The binder covers a surface of a YwpF-like protein from Bacillaceae that is built mostly from β-strands, with neighbouring loops and the N-terminus completing the site. Hydrophobic side chains lie among charged and polar ones, so an antibody has several kinds of chemistry to satisfy.

Target sequence: MKSFRLISLQIVDEENVTDIEIKEGLIINKEDASGNWLIEVFVDEKFIPHFEEACEEQKDIVVQVVITKKENDPAAFKSKVCTIKRINGNASILLRGSLTKIKNDYPAMLLEYLLEQGFTGDDLLREFREKIVSRPKIVLPKKV

Starting antibody Fv: VH: EVQLVESGGGLIQPGGSLRLSCAASGLQFSDDVMHWVRQAPGKGLEWVSVLFRNGSTSYADSVKGRFTISRNNSKNTLYLQMNSLRAEDTAIYYCARKNQPGQDSWGQGTLVTVSS VL: DIQMTQSPSSVSASVGDRVTITCRASQGDIMFLAWYQQKPGKAPQLLIYAESKRESGVPPRFSGSGSGTDFTLTITSLQPEDFASYYCQQSWLIPHLTFGGGTKVEIK

Co-folded model of the target and the binder:
């Protein structure tokens, strides 16, 4: 199991992008039968309302995250809010989600391709870093 | 490899203050999440405090308002300032590095005894 | 807050025995559960993380299982170096690090 430092998180809906200031964040692929990613953020309690309805109703939300370095391109995850824990004026928020497409974005297309090829963790990061520079042509499944 | 060495423990009277230190090698504190965990004699492990990479902190209810976690990045040292000490604070205090699942680093601990 | 209830509190066993330790959380089935070993006078050492994943260098005789609120650490052939105290712990980045009460594994 390999984790990545989560630099930023934004909630994305049809008309709005809401920036969530995180104090700490981590994203992992458990590499189990679920195939889902786990996202955990530690935030000021004032941000709880942005997650609470989705948690209670088990609604999907789309989050856009930047991983490892703030210069990296964002990735989007279709996610459910699993747990909200209040901790001394702050909150821990756990999300479970899967990668989703960002339109007109070669980095997102490359990431989807690498995941379909079975890359995870450090191997995924290594391949992505290499291929984002080399920019090979990507053949995706015909049902776009 | 990461090594953590605690110091500053000792015998203190109730109501007193003590400052624990945790010196580190093989890591940069600005890149790590650091914890204090304690263990009373003959008892289990009890989490005390955390210091996150961005400087945010959190504390167990039993120590809130009395203990302060901090760090000095130039000295690569984590601190626990303990004020208004009580007999129930008697324990071995460990510092620990835990950024992610797996690959923890723990110090060997320093004993704090609070007794009349 | 999540309470971790660990049982048994102690067990007497012989070299070669199978030992089973259980940990129950008061709530939550998305919790990342870890198991620690602590020998007398030493710091805790991580054995199992994320319910079932062994830390580097941990022998295969140690296994973790469980989900939801019920978790198990199993030692399938107890060795002399395994006589120690064992703790379950719910933790990750979240400062709410909750330890079980511990299980002491002693020589019979």
């Amino acid at each position: 199991m390999k984790s990545f430092r989560l630099i930023s998180l934004q909630i994305v809906d049809e008309e709005n992008v809401t920036d969530i200031e995180i104090k700490e964040g981590l994203i992992i692929n458990k590499e189990d039968a679920s195939g889902n990613w786990l996202i955990e953020v530690f935030v000021d309690e004032k941000f709880i309302p942005h997650f609470e309805e989705a948690c209670e109703e088990q609604k999907d939300i789309v989050v856009q995250v930047v991983i490892t370095k703030k210069e990296n391109d964002p990735a989007a995850f279709k996610s459910k809010v699993c747990t909200i824990k209040r901790i001394n004026g702050n909150a821990s928020i756990l999300l479970r989600g899967s990668l989703t497409k960002i339109k007109n974005d070669y980095p997102a297309m490359l990431l989807e391709y690498l995941l379909e090829q079975g890359f995870t963790g450090d191997d995924l990061l290594r391949e992505f870093r290499e291929k984002i520079v080399s920019r090979p042509k990507i053949v995706l499944p015909k049902k776009v | 490899e990461v090594q953590l060495v605690e110091s500053g423990g000792g015998l203190i009277q109730p109501g007193g203050s003590l400052r624990l230190s945790c010196a580190a090698s093989g890591l940069q504190f600005s890149d790590d999440v650091m914890h204090w965990v304690r263990q009373a004699p003959g008892k289990g492990l009890e989490w005390v405090s955390v210091l996150f990479r961005n400087g945010s902190t959190s504390y167990a209810d039993s120590v809130k308002g009395r203990f302060t976690i901090s760090r000095n990045n130039s000295k690569n040292t984590l601190y626990l300032q303990m004020n208004s000490l009580r007999a129930e604070d008697t324990a071995i205090y460990y510092c620990a590095r835990k950024n992610q699942p797996g690959q923890d680093s723990w110090g060997q601990g320093t004993l704090v005894t609070v007794s009349s | 807050d999540i309470q971790m209830t660990q049982s048994p509190s102690s067990v007497s066993a012989s070299v070669g025995d199978r030992v089973t330790i259980t940990c129950r959380a008061s709530q939550g089935d998305i919790m990342f559960l870890a198991w620690y070993q602590q020998k007398p006078g030493k710091a805790p050492q991580l054995l199992i993380y994320a319910e079932s994943k062994r830390e580097s260098g941990v022998p295969p005789r140690f296994s973790g299982s469980g989900s939801g609120t019920d978790f198990t650490l199993t030692i399938t052939s107890l060795q002399p170096e395994d006589f120690a105290s064992y703790y379950c712990q719910q933790s990750w980045l979240i400062p709410h690090l909750t330890f079980g009460g511990g299980t002491k594994v002693e020589i019979k």

H: and L: mark the binder's heavy and light chains, each numbered sequentially, and residues without a prefix belong to the target. Every structure and outcome here is computed, and none has been tested at the bench. Each candidate makes one or more swaps in the best design so far and is compared with it.

Does the H:V33L/H:R53K candidate gain or lose affinity for the target?

Prediction: It loses a great deal. In the starting design, H:Val33 in CDR-H1 grazes Glu24, while H:Arg53 in CDR-H2 forms a salt bridge with Glu24 and lies against the like-charged Arg5. The candidate cannot be placed reliably on the target, so its contacts cannot tell us which swap is responsible.

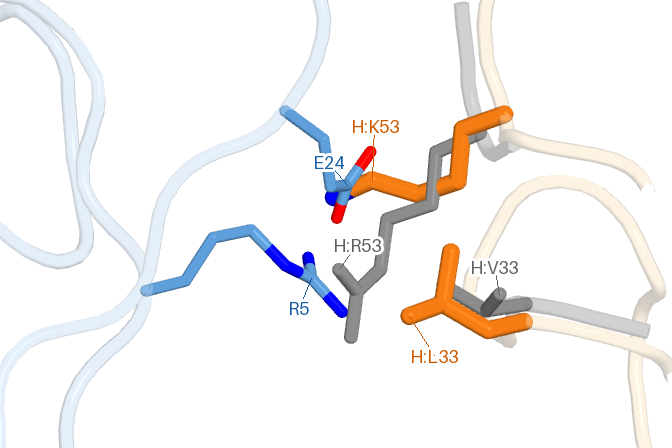
H:R53K and H:V33L near Arg5 and Glu24, with old side chains gray, new ones orange and target residues blue. Throughout, dashed lines are the polar contacts of just the one model drawn; only those that persist from model to model count as bonds in the text.

After L:W92L/L:I94L, how well does the antibody bind?

Prediction: Probably better than before. In CDR-L3, L:Trp92 only brushes Glu40, whereas L:Leu92 rests against Ile28, Glu40 and the target's Leu94. At L:94, leucine keeps the Glu40 contact and trades Ser92 for Phe42. L:Asp29 also gains a salt bridge with Arg96. The leucines may fit these strands more closely, and both are kept.

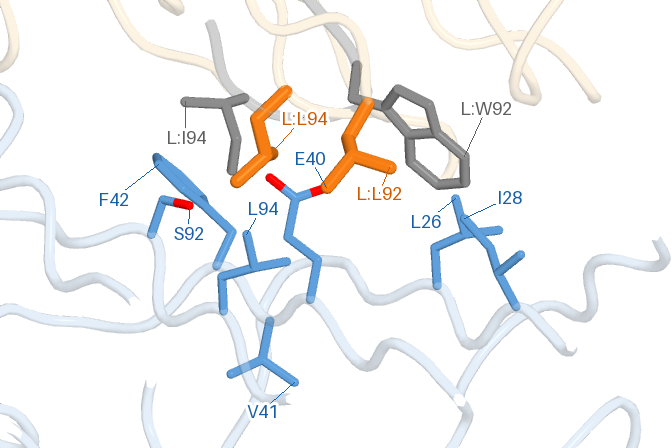
L:I94L and L:W92L among the target's Ile28, Glu40, Phe42 and Leu94.

If H:F52L/H:P101I were the only difference from the best design so far, would binding remain the same?

Prediction: No, it would fall sharply. H:Phe52 in CDR-H2 lies against Glu24 and Phe42, and H:Pro101 in CDR-H3 against Met1 and Ile28. Both replacements are hydrophobic, yet no dependable binding arrangement emerges. Ring shape may matter at either position.

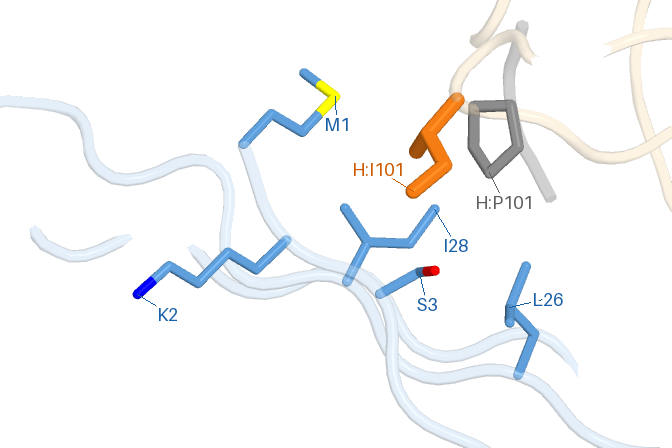
H:P101I near Met1, Lys2, Ser3, Leu26 and Ile28.

Would H:Q100D/L:H96P/L:L97Q strengthen the binder's grip?

Prediction: Yes, greatly. In CDR-H3, H:Asp100 turns a glancing contact with Ser3 into a hydrogen bond. L:Pro96 sits against Lys85 as the histidine does, and neither residue at L:97 touches the target consistently. New hydrogen bonds join H:Ser58 to Asn88, L:Gln90 to Lys85 and the L:Pro95 backbone to Ser92. Proline may steady CDR-L3, but no single swap can take the credit. All three carry forward.

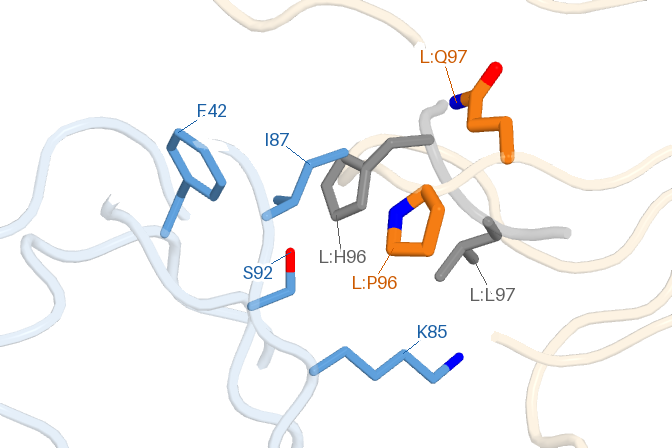
L:H96P and L:L97Q with Phe42, Lys85, Ile87 and Ser92.

Compared with the best design so far, does L:K53Y improve binding?

Prediction: No, binding is on a par. Both side chains at this CDR-L2 position lean on Met1. Tyrosine adds a hydrogen bond to the Lys30 backbone, perhaps merely replacing one with water. The lysine stays.

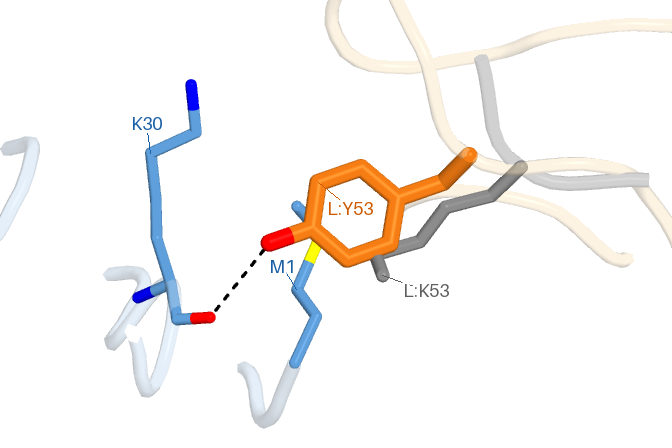
L:K53Y beside Met1 and Lys30.

Does H:R53D/L:P95V gain or lose affinity?

Prediction: It loses affinity. Reversing the charge at H:53 creates a salt bridge with Arg5 but gives up the one with Glu24, which now faces a like charge. L:Pro95 lies against Phe42 and Ile87 and bonds to Ser92 through its backbone, whereas valine only skims the surface. Either change could contribute, and neither is kept.

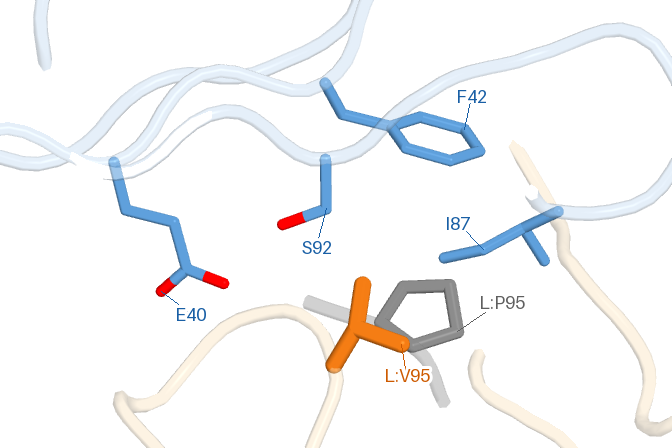
L:P95V with Glu40, Phe42, Ile87 and Ser92.

After H:R53W, how well does the antibody bind?

Prediction: Probably better than before. Tryptophan gives up arginine's salt bridge with Glu24 but lies against both Glu24 and Arg5. Between opposite charges, a charged side chain attracts one and repels the other, so a broad neutral ring plausibly suits the spot better. Hydrogen bonds also appear from H:Asp61 to Asn88 and from the H:Asn99 backbone to Ser3. The swap is kept.

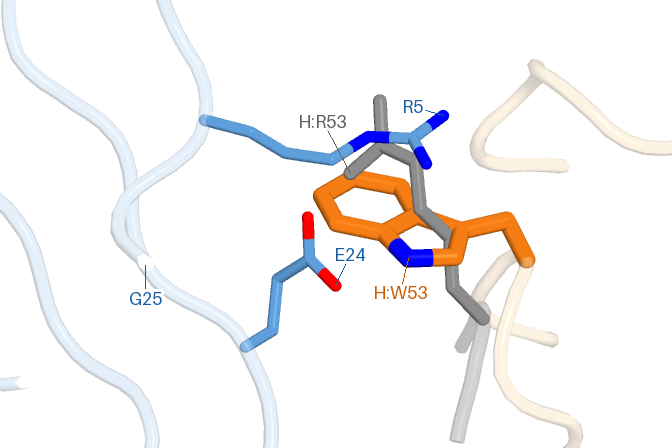
H:R53W beside Arg5, Glu24 and Gly25.

If L:P95R were the only change, would binding remain the same?

Prediction: No, it would drop steeply. The proline rests on Phe42, with its backbone bonded to Ser92. With arginine, the antibody finds no convincing position on the target. A long, flexible, charged side chain probably cannot stand in for the compact ring that shapes this part of CDR-L3.

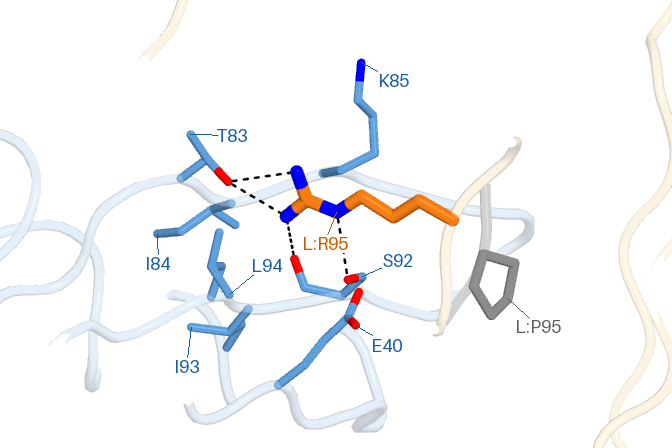
L:P95R near Glu40, Thr83, Lys85 and Ser92.

Would H:F52L/L:L94F/L:P95R tighten the grip?

Prediction: No, it weakens the grip severely. L:Phe94 keeps the leucine's contacts and adds Gly25, while L:Arg95 hydrogen-bonds to Thr83 and Ser92. But the arginine leaves Phe42, H:Leu52 loses the phenylalanine's hold on Glu24 and Phe42, and the framework residue H:Trp47 parts from Ile87. The new polar bonds seem a poor exchange for that hydrophobic contact.

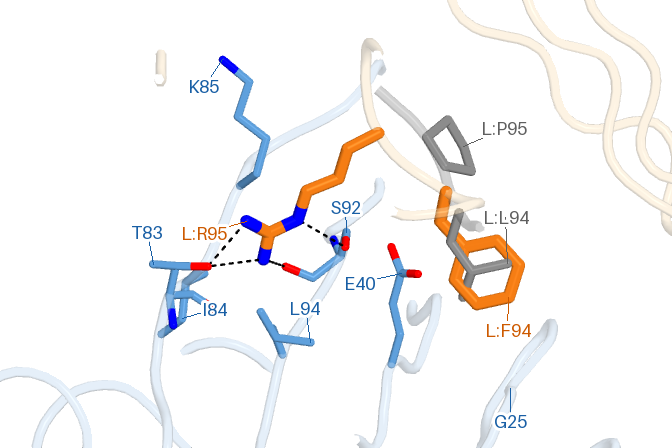
L:L94F and L:P95R with Gly25, Glu40, Thr83, Lys85 and Ser92.

Against the best design so far, does H:N54K/H:S58G/L:L93S improve binding?

Prediction: Yes, binding improves. In CDR-H2, H:Lys54 keeps the hydrogen bond to the Lys23 backbone, settles against Glu24 and bonds to it through its own backbone. H:Gly58 gives up serine's contact with Phe42, while nearby H:Ser56 gains hydrogen bonds to Glu24. L:Ser93 leaves Leu26 but adds a side-chain hydrogen bond to Glu40 alongside the existing backbone one. Better pairing of the two glutamates may explain the gain, and the three swaps are adopted together.

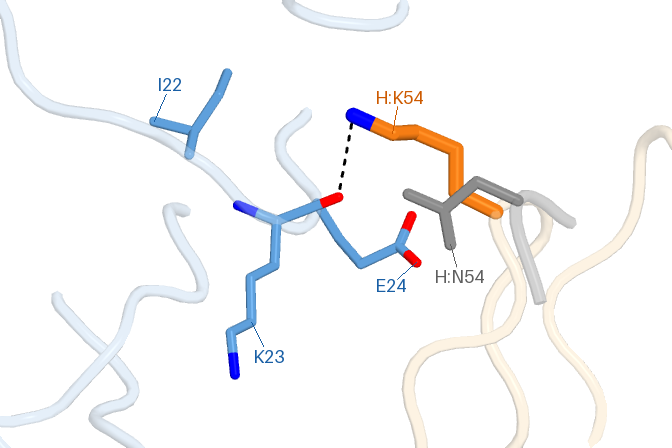
H:N54K next to Ile22, Lys23 and Glu24.

Does the H:F52Y/H:S56T/L:S93P candidate gain or lose affinity?

Prediction: It loses heavily. H:Thr56 preserves serine's contacts. H:Tyr52 gains a hydrogen bond to Glu40 but leaves Phe42. L:Pro93 touches Thr83 and the target's Leu94 and loses both of serine's bonds to Glu40, as suits a residue with neither a hydroxyl nor a backbone NH. The tyrosine and proline are the likelier causes, though neither is tested alone.

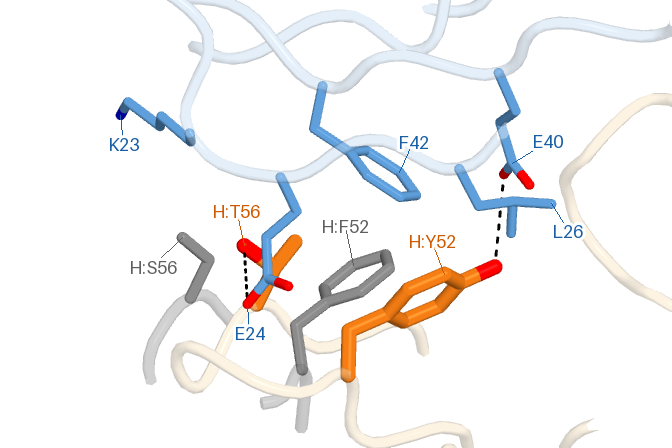
H:S56T and H:F52Y with Lys23, Glu24, Glu40 and Phe42.

After H:D31S/H:T57S/L:S91W, how well does the antibody bind?

Prediction: Probably far less well. In CDR-H1, H:Ser31 retains the backbone bond to Arg5 but cannot form aspartate's salt bridge. H:57 and L:91 have little contact with the target before or after. Elsewhere, H:Phe52 leaves Phe42 and L:Leu92 loses its backbone bond to Glu40. The lost charge may matter, or the bulky tryptophan may disturb CDR-L3.

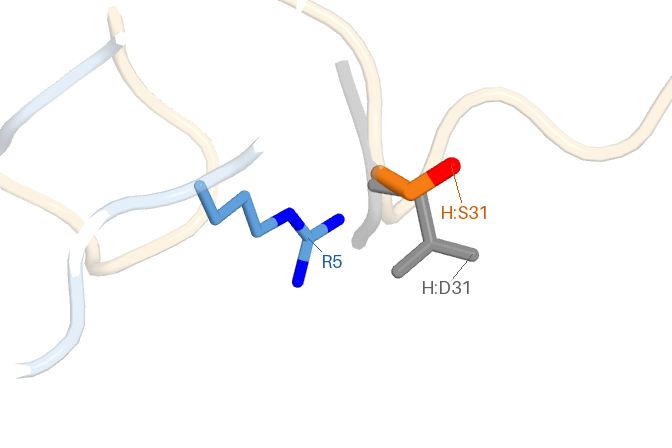
H:D31S beside Arg5.

With H:F52N/H:Y59L as the only difference, would binding remain the same?

Prediction: No, it would decrease greatly. In CDR-H2, H:Phe52 covers Glu24 and Phe42, and the H:Tyr59 backbone bonds to Asn88. The candidate's placement is too uncertain for new contacts to be read. A small polar asparagine seems an unlikely substitute for the phenyl ring, but the second swap may contribute too.

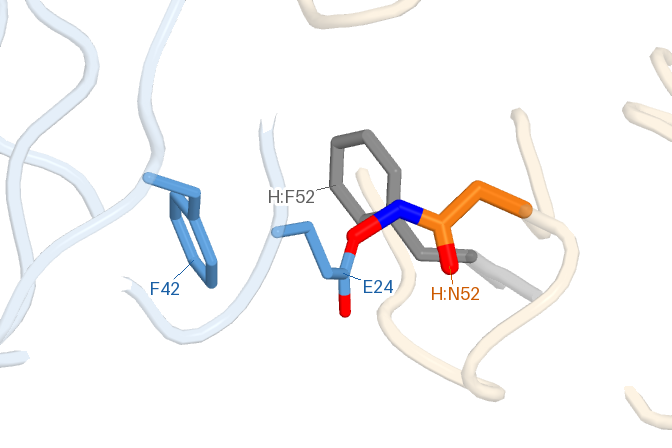
H:F52N near Glu24 and Phe42.

Would L:P95R strengthen the grip of the present best design?

Prediction: No, it weakens it greatly. Arginine makes a salt bridge with Glu40 and hydrogen bonds to Thr83 and Ser92, but proline's contacts with Phe42 and Ile87 disappear. H:Phe52 also leaves Phe42, and H:Trp47 leaves Ile87. This single swap thus affects both chains, suggesting that the proline helps them close over the hydrophobic patch.

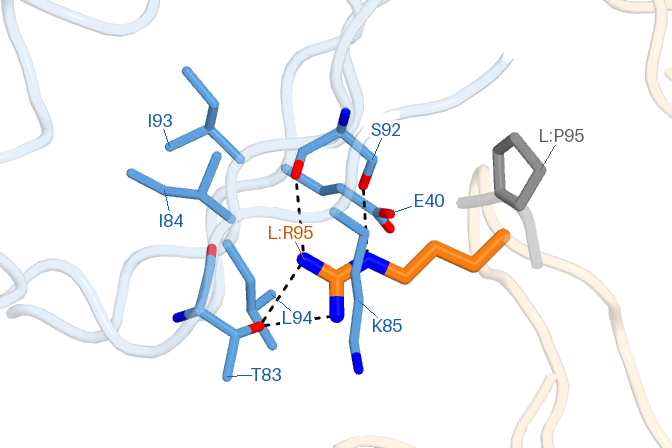
L:P95R among Glu40, Thr83, Lys85 and Ser92.

Compared with the best design so far, does H:S30E bind better?

Prediction: No, the two are about level. In CDR-H1, the H:Ser30 backbone bonds to Arg5. Glutamate hardly reaches that arginine and forms no salt bridge, so an opposite charge nearby is no guarantee of a pair. The serine stays.

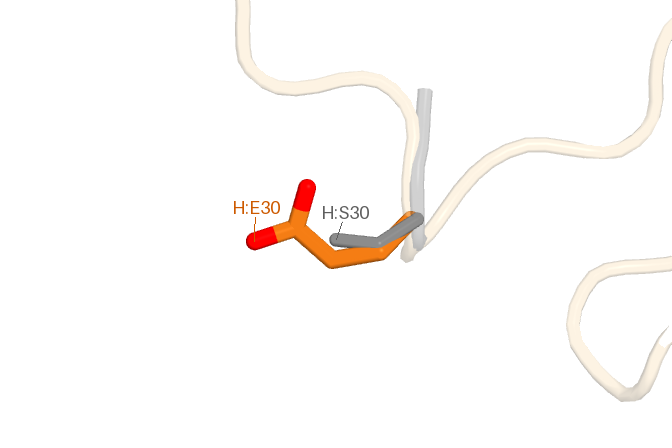
H:S30E, with no target residue close enough to be drawn.

Does H:F52S gain or lose affinity?

Prediction: It loses affinity. Serine still touches Glu24 and even hydrogen-bonds to it, but the contact with Phe42 is gone, as is the bond from H:Lys54 to the Lys23 backbone. Because this swap comes alone, it is the clearest sign that the phenyl ring contributes.

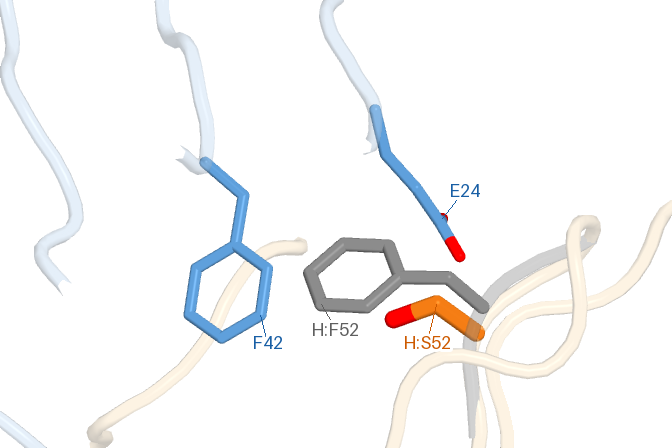
H:F52S with Glu24 and Phe42.

After H:D31Y/H:G55S/L:P96D, how well does the antibody bind?

Prediction: Probably much less well. H:Ser55 adds a backbone bond to Glu24, and L:Asp96 a salt bridge with Lys85, where glycine and proline make only faint contact. However, H:Tyr31 merely rests on Arg5, without the salt bridge or backbone bond, and contacts with Lys23, Glu40 and Ile87 are lost elsewhere. Replacing glycine and proline may also reshape their loops. None of these swaps is kept.

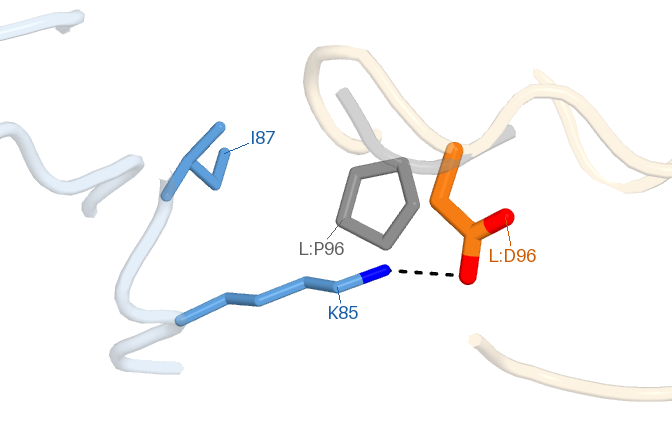
L:P96D near Lys85 and Ile87.

The best design overall carries H:R53W/H:N54K/H:S58G/H:Q100D and L:W92L/L:L93S/L:I94L/L:H96P/L:L97Q. It is predicted to bind far better than the starting antibody, and its interface is modelled with confidence.

Final sequence: VH: EVQLVESGGGLIQPGGSLRLSCAASGLQFSDDVMHWVRQAPGKGLEWVSVLFWKGSTGYADSVKGRFTISRNNSKNTLYLQMNSLRAEDTAIYYCARKNDPGQDSWGQGTLVTVSS VL: DIQMTQSPSSVSASVGDRVTITCRASQGDIMFLAWYQQKPGKAPQLLIYAESKRESGVPPRFSGSGSGTDFTLTITSLQPEDFASYYCQQSLSLPPQTFGGGTKVEIK

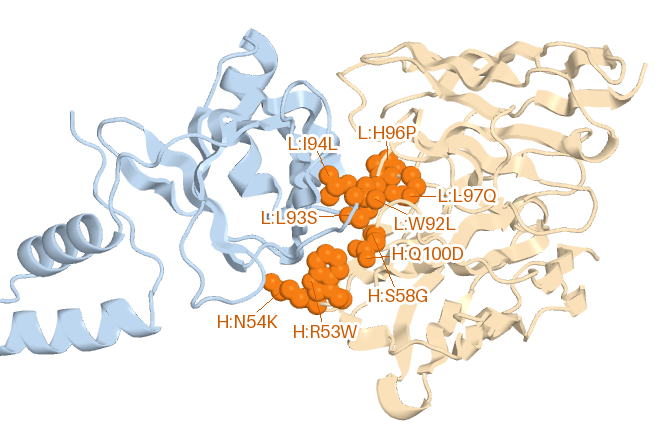
The whole final complex, with the target pale blue, the binder pale orange and side chains that differ from the start as orange spheres.

What, then, does this target want from a binder? The predictions favor hydrophobic cover for Phe42 and Ile87, supplied by phenylalanine at H:52, proline at L:95, leucine at L:94 and the framework's H:Trp47. Alongside them, leucine at L:92 meets Leu26, Ile28 and Leu38.

They also favor hydrogen-bond donors around the two glutamates: H:Ser56 and the H:54 backbone for Glu24, and L:Ser93 and the backbone from L:92 to L:94 for Glu40. Arg5 is best served by a neutral aromatic at H:53 with aspartate at H:31. Aspartate at H:100 bonds to Ser3, and L:Asp29 and L:Glu51 pair with Arg96 and Lys30. H:Asp100 and L:Pro96 belong to the largest predicted gain, although their separate shares are unknown.

The predictions argue against replacing H:Phe52 or L:Pro95 and, less directly, against removing the charge at H:31 or the donors at L:93. Above all, they disfavor gaining hydrogen bonds or salt bridges at the cost of contact with Phe42 and Ile87.